# Substitutions in an antibody Fv against a metal-binding protein

The antibody Fv covered a mixed surface on its target, a metal-binding protein: a cysteine-containing loop and a neighbouring helix bearing aromatic, acidic and basic side chains. All structures and binding effects described here came from computational prediction, not from laboratory measurement.

Target sequence: MSTEIHAHNVLNLLRERPMSKPELEQAVSEAFGEQARFRTCKCNGFNLDSLLEFFIEREKVIVKDGIWSVNAERVCSH

Starting Fv: VH: QITLKESGPTLVKPTQTLTLTCTVSGFDLEIKGLNWIRQPPGKALEWLGVIFRNDYRKYNAAFMSRLTITKDNSKNQVVLTMNNMDPVDTATYYCARESRNDFGLDIEYWGQGTLVTVSS VL: DIQMTQSPSSLSASVGDRVTITCKASQDINILLAWYQQKPGKAPKLLIYDSSDRETGVPDRFSGSGYGTDFTFTISSLQPEDIATYFCQQVLFRPNTFGQGTKLEIK

Folding the sequences together gives this model.
Amino acid sequence: MSTEIHAHNVLNLLRERPMSKPELEQAVSEAFGEQARFRTCKCNGFNLDSLLEFFIEREKVIVKDGIWSVNAERVCSH
Amino acid sequence: QITLKESGPTLVKPTQTLTLTCTVSGFDLEIKGLNWIRQPPGKALEWLGVIFRNDYRKYNAAFMSRLTITKDNSKNQVVLTMNNMDPVDTATYYCARESRNDFGLDIEYWGQGTLVTVSS
Amino acid sequence: DIQMTQSPSSLSASVGDRVTITCKASQDINILLAWYQQKPGKAPKLLIYDSSDRETGVPDRFSGSGYGTDFTFTISSLQPEDIATYFCQQVLFRPNTFGQGTKLEIK
């Protein structure tokens, strides 16, 4: 039975190193599985694509020249 | 305290370009989007687009071919430009700032609104 | 884009009545729904955010609930000053689509 992964774990991967979207997808799949679902403290049920859109919409991540990185000014602490 | 005020009211002829200015005061360091939203008479609110302090922008696909949002930080102003206006674009236009919510994109701060009338 | 279907489109009730308005999202928006009150000639006023959280200064007769796609807004005891149009808005992803509104009148 799968449990939902806290979204901060995906931000932690990007905090360790910025990467392209395919590299991030592979890193997330290796760390949490291809069917992983994600949650925040208030919201649940994200797949990776919807979680990444959630991050972009709230400026939690920055994408520059195809490289994803954490926006340190916008990341909430848990 | 955040305050927002739209320029106008404005009368525009069909095919002309609308330009609206939102004057903003009470900024803080937290980056939240400044939105343009319109309401045709007696109809639902329609989200048009957003701009952030870092110049990130997103537009409603239904309007994006003729919509531009720009800003002038030195004047604390955000500018809506909408080309090729049509009578169906007659509405009250609001500038609005998102709440200090980390999760939802809800909107706590609204300007008073400005009527834009498009008629020949 | 996420569509919001609000019902009813208009409602007439007596002072003291319990009023219920619903919104349905075309896809799962979790708890990310807001409710607004708009009086004639005025900008909308945020009442409820995150499905059920009251904004500061909003009377406790206003409440919201829901998760996923089905959301409810309630006025527990209608007051004369509550005459307005009420809107929901999904606030998960842009464009932040609005419901068409419910015009509330006192009979």
């Amino acid at each position: 039975m799968s449990t939902e992964i806290h979204a901060h774990n995906v931000l932690n991967l990007l905090r360790e190193r910025p990467m392209s979207k395919p590299e991030l997808e592979q890193a997330v799949s290796e760390a949490f599985g291809e069917q992983a679902r994600f949650r925040t403290c208030k919201c649940n049920g994200f797949n990776l694509d919807s979680l990444l859109e959630f991050f972009i919409e709230r400026e939690k991540v920055i994408v520059k020249d195809g490289i994803w990185s954490v926006n340190a000014e916008r990341v909430c602490s848990h | 305290q955040i305050t927002l005020k739209e320029s106008g009211p404005t009368l525009v002829k069909p095919t002309q370009t609308l330009t609206l200015t939102c004057t903003v005061s009470g900024f803080d360091l937290e980056i939240k989007g400044l939105n343009w939203i319109r309401q045709p008479p007696g109809k639902a609110l329609e989200w048009l687009g957003v701009i952030f302090r870092n110049d990130y922008r997103k537009y409603n696909a239904a309007f994006m071919s003729r919509l531009t949002i720009t800003k002038d930080n030195s004047k604390n102003q955000v500018v809506l430009t909408m080309n090729n206006m049509d009578p169906v674009d007659t509405a009250t236009y609001y500038c609005a700032r998102e709440s200090r919510n980390d999760f939802g994109l809800d909107i706590e701060y609204w300007g008073q609104g400005t009527l834009v009338t498009v008629s020949s | 884009d996420i569509q919001m279907t609000q019902s009813p489109s208009s409602l007439s009730a007596s002072v003291g009545d319990r009023v219920t308005i619903t919104c349905k999202a075309s896809q799962d928006i979790n708890i990310l729904l807001a409710w607004y009150q708009q009086k004639p000639g005025k900008a909308p006023k945020l009442l409820i955010y995150d499905s059920s959280d009251r904004e500061t200064g909003v009377p406790d007769r206003f409440s919201g609930s829901g998760y996923g796609t089905d959301f409810t807004f309630t006025i527990s005891s209608l007051q004369p000053e509550d005459i307005a149009t009420y809107f929901c808005q999904q606030v998960l992803f842009r464009p932040n689509t609005f419901g068409q509104g419910t015009k509330l009148e006192i009979k």

HC and LC mark the binder's heavy and light chains, each numbered sequentially rather than by an antibody convention. In the starting model, CDR-H3 and CDR-L1 lay against the target loop from Thr40 to Asn44. CDR-L3 met the target helix at Glu53, Phe54, Glu57 and Arg58, CDR-H2 reached target Glu57 and Glu59, and CDR-H1 approached target Arg74.

## 1. HC Lys32Trp and LC Leu92Asp

This pair ranked worse than the starting sequence, which remained the parent. HC Lys32 had sat near the like charge of target Arg74, while LC Leu92 had rested against target Phe54. The variant could not be placed reliably on the target, so no new contacts were available to explain the result.

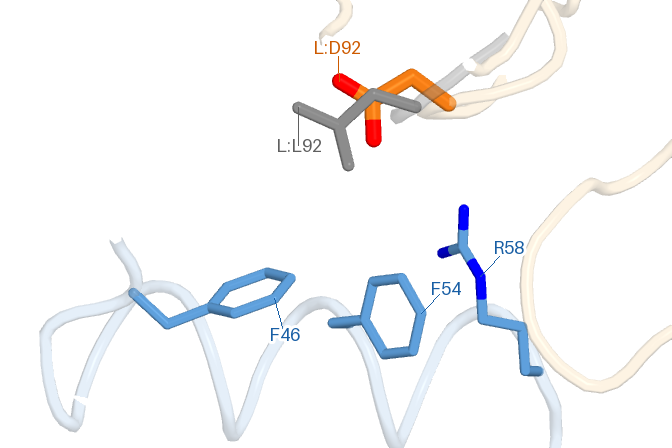
LC Leu92Asp, with the old side chain in gray, the new one in orange, and target Phe46, Phe54 and Arg58 in blue. The close-ups each come from a single predicted structure, whose polar contacts are dashed; the text goes by what most predictions agree on, which may be fewer bonds.

## 2. HC Gly33Arg and HC Phe103Asp

Together these substitutions outperformed the parent sequence in silico by a wide margin, and both were carried forward. In CDR-H1, HC Arg33 formed a salt bridge with target Glu59, where glycine had made no consistent contact. In CDR-H3, HC Phe103 had lain against target Thr40, Cys41 and Lys42; aspartate hydrogen-bonded to Thr40 and the Lys42 backbone. Both changes plausibly supplied missing polar partners, but this variant could not divide the credit.

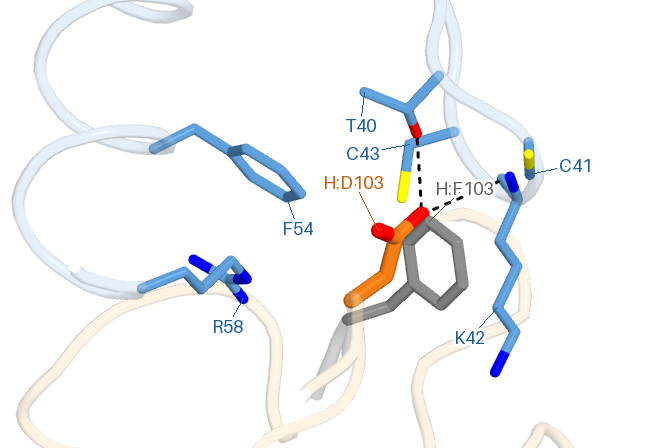
HC Phe103Asp beside target Thr40, Cys41, Lys42 and Phe54.

## 3. HC Ile31Trp and LC Leu92Val

The variant ranked far worse and was dropped. HC residue 31 only grazed the target before and after. LC Leu92 had contacted target Phe46 and Phe54, whereas the shorter valine reached only Phe54, and LC Arg94 lost its hydrogen bonds to target Glu57. Poorer coverage of the aromatic patch may have contributed, although neither substitution was tested alone.

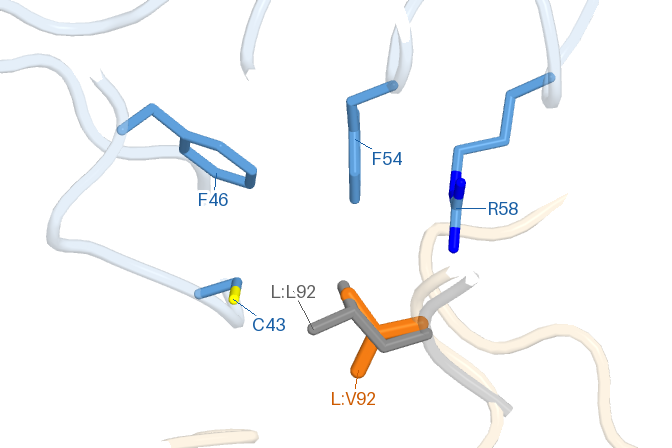
LC Leu92Val with target Cys43, Phe46, Phe54 and Arg58.

## 4. HC Ile31Val, HC Asp102Tyr and LC Phe93Tyr

This combination was predicted to be very harmful. HC Val31 had no steady partner, and HC Tyr102 leaned on target Arg74 in place of aspartate's salt bridge to target Lys42. LC Tyr93 kept contact with target Glu53 but lost Phe54. HC Asp103 also gave up its hydrogen bond to target Thr40, leaving several possible causes.

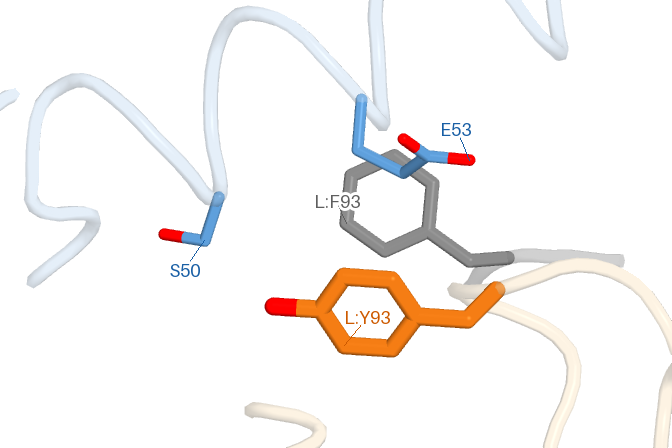
LC Phe93Tyr near target Ser50 and Glu53, with the old binder superimposed on the new pose.

## 5. HC Asp103Asn

HC Asp103Asn underperformed the parent sequence in silico. Asparagine kept the main-chain hydrogen bond to target Arg58 but lost those to target Thr40 and the Lys42 backbone. The neighbouring salt bridge from HC Asp102 to target Lys42 disappeared too. Since asparagine is nearly the same size as aspartate, the result suggested that this loop preferred a charged carboxylate to a neutral amide.

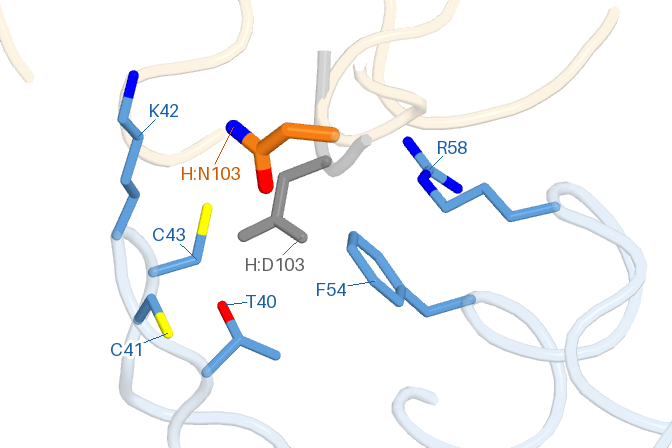
HC Asp103Asn among target Thr40, Lys42, Phe54 and Arg58.

## 6. LC Asn30Arg and LC Val91Tyr

With these substitutions the Fv ranked much worse. LC Arg30 retained asparagine's contacts with target Cys43 and Asn44 and added a hydrogen bond to the Gly45 backbone. LC Tyr91 preserved the main-chain bond to target Arg58. However, HC Asp103 lost its hydrogen bonds to the target loop, so the added bulk may have disturbed CDR-H3.

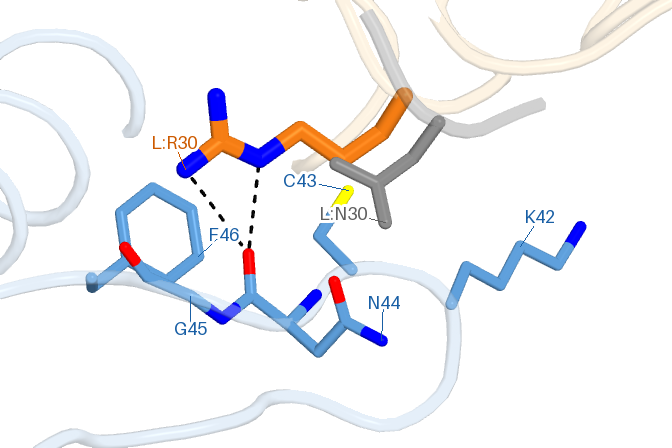
LC Asn30Arg alongside target Cys43, Asn44 and Gly45.

## 7. LC Phe93Tyr

On its own, LC Phe93Tyr was predicted to be harmful. The CDR-L3 ring still lay against target Glu53 and Phe54, and it gained a hydrogen bond to the backbone of target Ser50. The contacts did not explain the decline; one possibility was that removing water from the hydroxyl cost more than the bond returned.

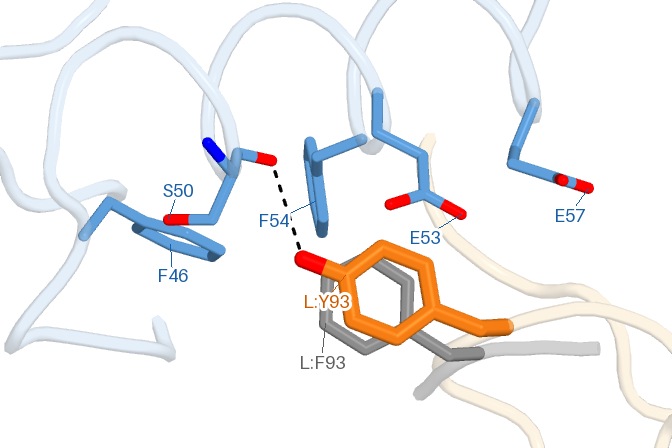
LC Phe93Tyr with target Ser50, Glu53 and Phe54.

## 8. HC Asp28Pro and LC Phe93Leu

The pair underperformed in silico. HC residue 28 made no lasting target contact in either form, although proline could have altered the shape of CDR-H1. LC Leu93 touched target Glu53 and Glu57 but no longer Phe54. Losing that aromatic pairing was a plausible cost, as was the broken salt bridge between HC Asp102 and target Lys42.

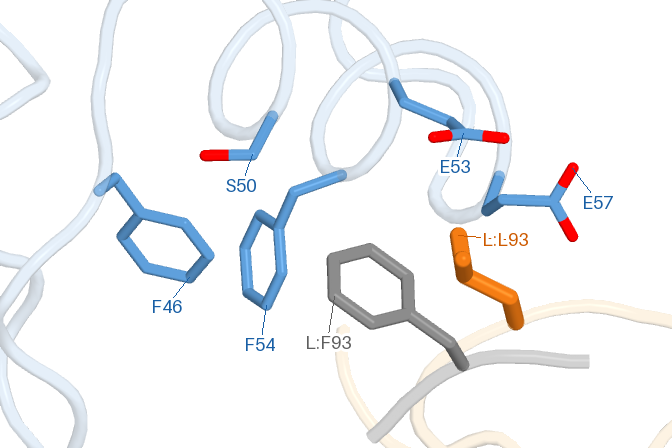
LC Phe93Leu near target Glu53, Phe54 and Glu57.

## 9. HC Phe52Tyr

Tyrosine at this CDR-H2 position ranked worse than phenylalanine. It stayed against target Glu57 and Glu59 and added a hydrogen bond to the Glu57 backbone. Meanwhile, the bonds from HC Arg53 to target Glu59 and from HC Asp103 to target Thr40 were lost. Accommodating the hydroxyl may have shifted more valuable contacts.

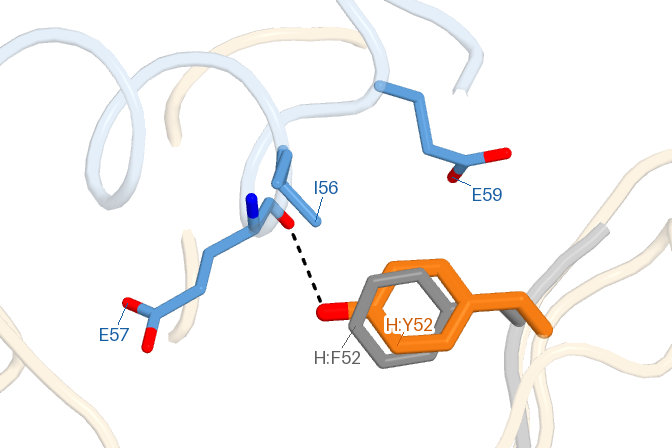
HC Phe52Tyr beside target Ile56, Glu57 and Glu59.

## 10. HC Asp103Ile

This substitution underperformed severely in silico. Isoleucine still fitted against target Lys42 and Phe54, but its hydrocarbon side chain could not reproduce aspartate's hydrogen bonds to target Thr40 and the Lys42 backbone. It probably covered polar groups without satisfying them.

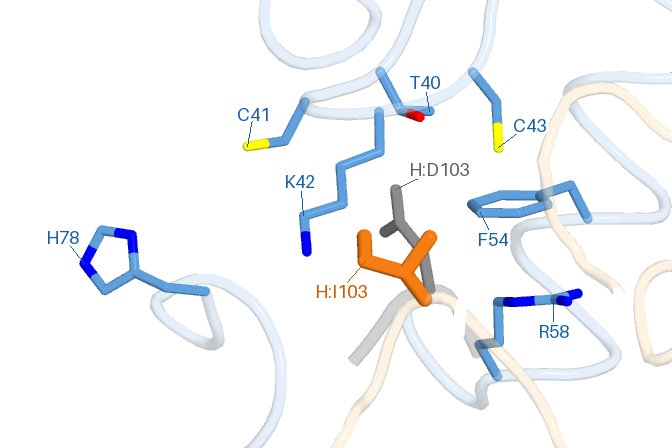
HC Asp103Ile with target Thr40, Lys42, Phe54 and Arg58.

## 11. LC Asn30Gln

Lengthening this CDR-L1 amide was predicted to be harmful. Glutamine kept the contact with target Cys43 and the bond to the Asn44 backbone, and added packing against Asn44. As in variant 6, HC Asp102 and HC Asp103 lost their polar links to the target loop, suggesting that a longer residue here interfered with CDR-H3.

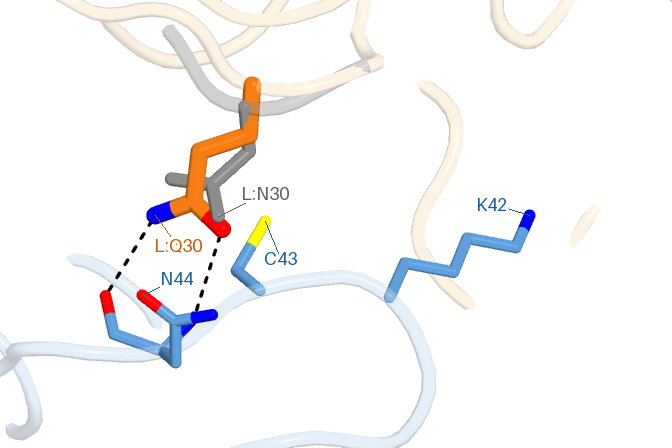
LC Asn30Gln next to target Lys42, Cys43 and Asn44.

## 12. LC Arg94Leu

LC Arg94Leu ranked better and became part of the parent sequence. The arginine's salt bridge to target Glu57 had already gone in variant 2. Leucine gave up a hydrogen bond to the Glu57 backbone but kept the packing and its own main-chain bond to that residue. HC Arg33 now bonded to the target Glu57 backbone instead, so removing one arginine may have let another settle more favorably.

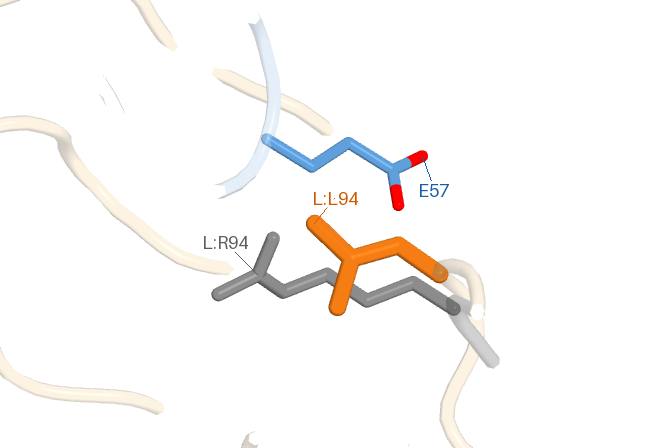
LC Arg94Leu beside target Glu57.

## 13. LC Phe93Arg

Against the new parent sequence, this variant ranked worse. Phenylalanine had nestled against target Ser50, Glu53 and Phe54. Arginine instead bonded to the Ser50 backbone and formed a salt bridge with target Glu57, while bringing positive charge close to target Arg58. The polar gains apparently did not offset lost packing and possible repulsion.

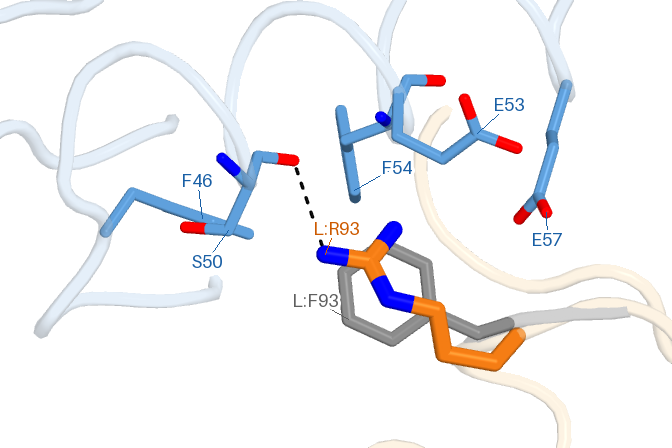
LC Phe93Arg among target Ser50, Glu53, Phe54 and Glu57.

## 14. HC Arg33Ser

Serine here was predicted to be harmful. It only brushed target Glu59, losing arginine's salt bridge to that residue and its hydrogen bond to the target Glu57 backbone. This single substitution supported a role for the reach and charge of HC Arg33.

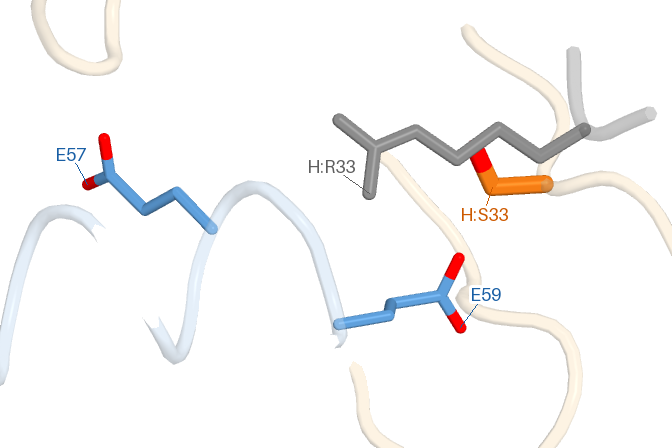
HC Arg33Ser with target Glu57 and Glu59.

## 15. HC Lys58Arg, HC Asn101Asp and HC Asp103Glu

The combination was predicted to be helpful and was kept. HC Arg58 preserved lysine's salt bridges to target Glu53 and Glu57. HC Asp101 exchanged a hydrogen bond to target Lys42 for a salt bridge with target Arg74. HC Glu103 retained aspartate's contacts and also bonded to the backbone of target Cys41. Better charge matching and longer reach were both plausible contributors, but neither was isolated.

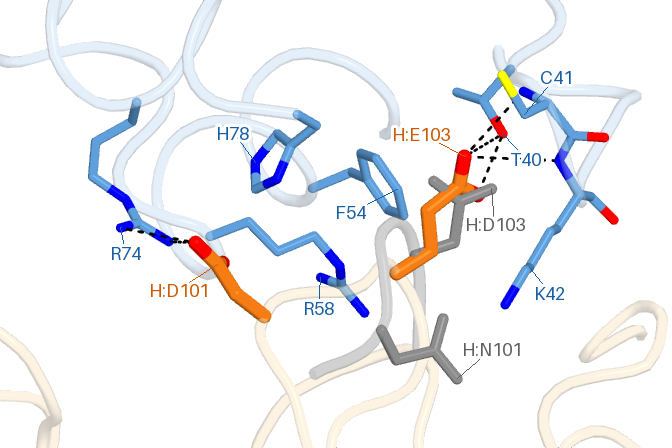
HC Asp103Glu and HC Asn101Asp with target Thr40, Cys41, Lys42 and Arg74.

## The resulting Fv

Variant 15 was the best overall, ranking far better than the start, with a confidently predicted interface. It carried HC Gly33Arg, HC Lys58Arg, HC Asn101Asp, HC Phe103Glu and LC Arg94Leu.

Final Fv: VH: QITLKESGPTLVKPTQTLTLTCTVSGFDLEIKRLNWIRQPPGKALEWLGVIFRNDYRRYNAAFMSRLTITKDNSKNQVVLTMNNMDPVDTATYYCARESRDDEGLDIEYWGQGTLVTVSS VL: DIQMTQSPSSLSASVGDRVTITCKASQDINILLAWYQQKPGKAPKLLIYDSSDRETGVPDRFSGSGYGTDFTFTISSLQPEDIATYFCQQVLFLPNTFGQGTKLEIK

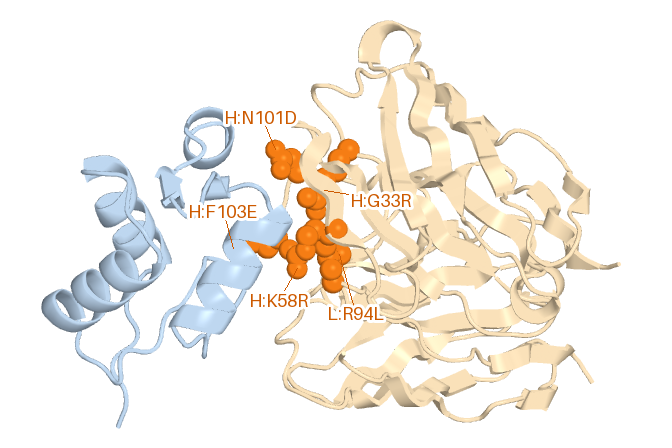
The final complex, with the target in pale blue, the binder in pale orange and side chains that differ from the start as orange spheres.

## What this target wanted from a binder

The predictions favored a carboxylate at HC 103, accepting hydrogen bonds from the target loop at Thr40 to Lys42, and arginine at HC 33, reaching target Glu59. In the best model, acidic HC 101 met target Arg74, acidic HC 102 and LC 50 met target Lys42, and basic HC 58 met target Glu53 and Glu57, though these pairings were not tested singly.

Along the helix, the predictions favored nonpolar side chains: phenylalanine at HC 52 and LC 93, leucine at LC 94 and, less certainly, leucine at LC 92 over target Phe46 and Phe54.

They disfavored neutral residues at HC 103, hydroxyls on either phenylalanine and longer side chains at LC 30. An extra hydrogen bond or salt bridge was generally a poor trade when aromatic packing or the hold of CDR-H3 on the target loop was lost.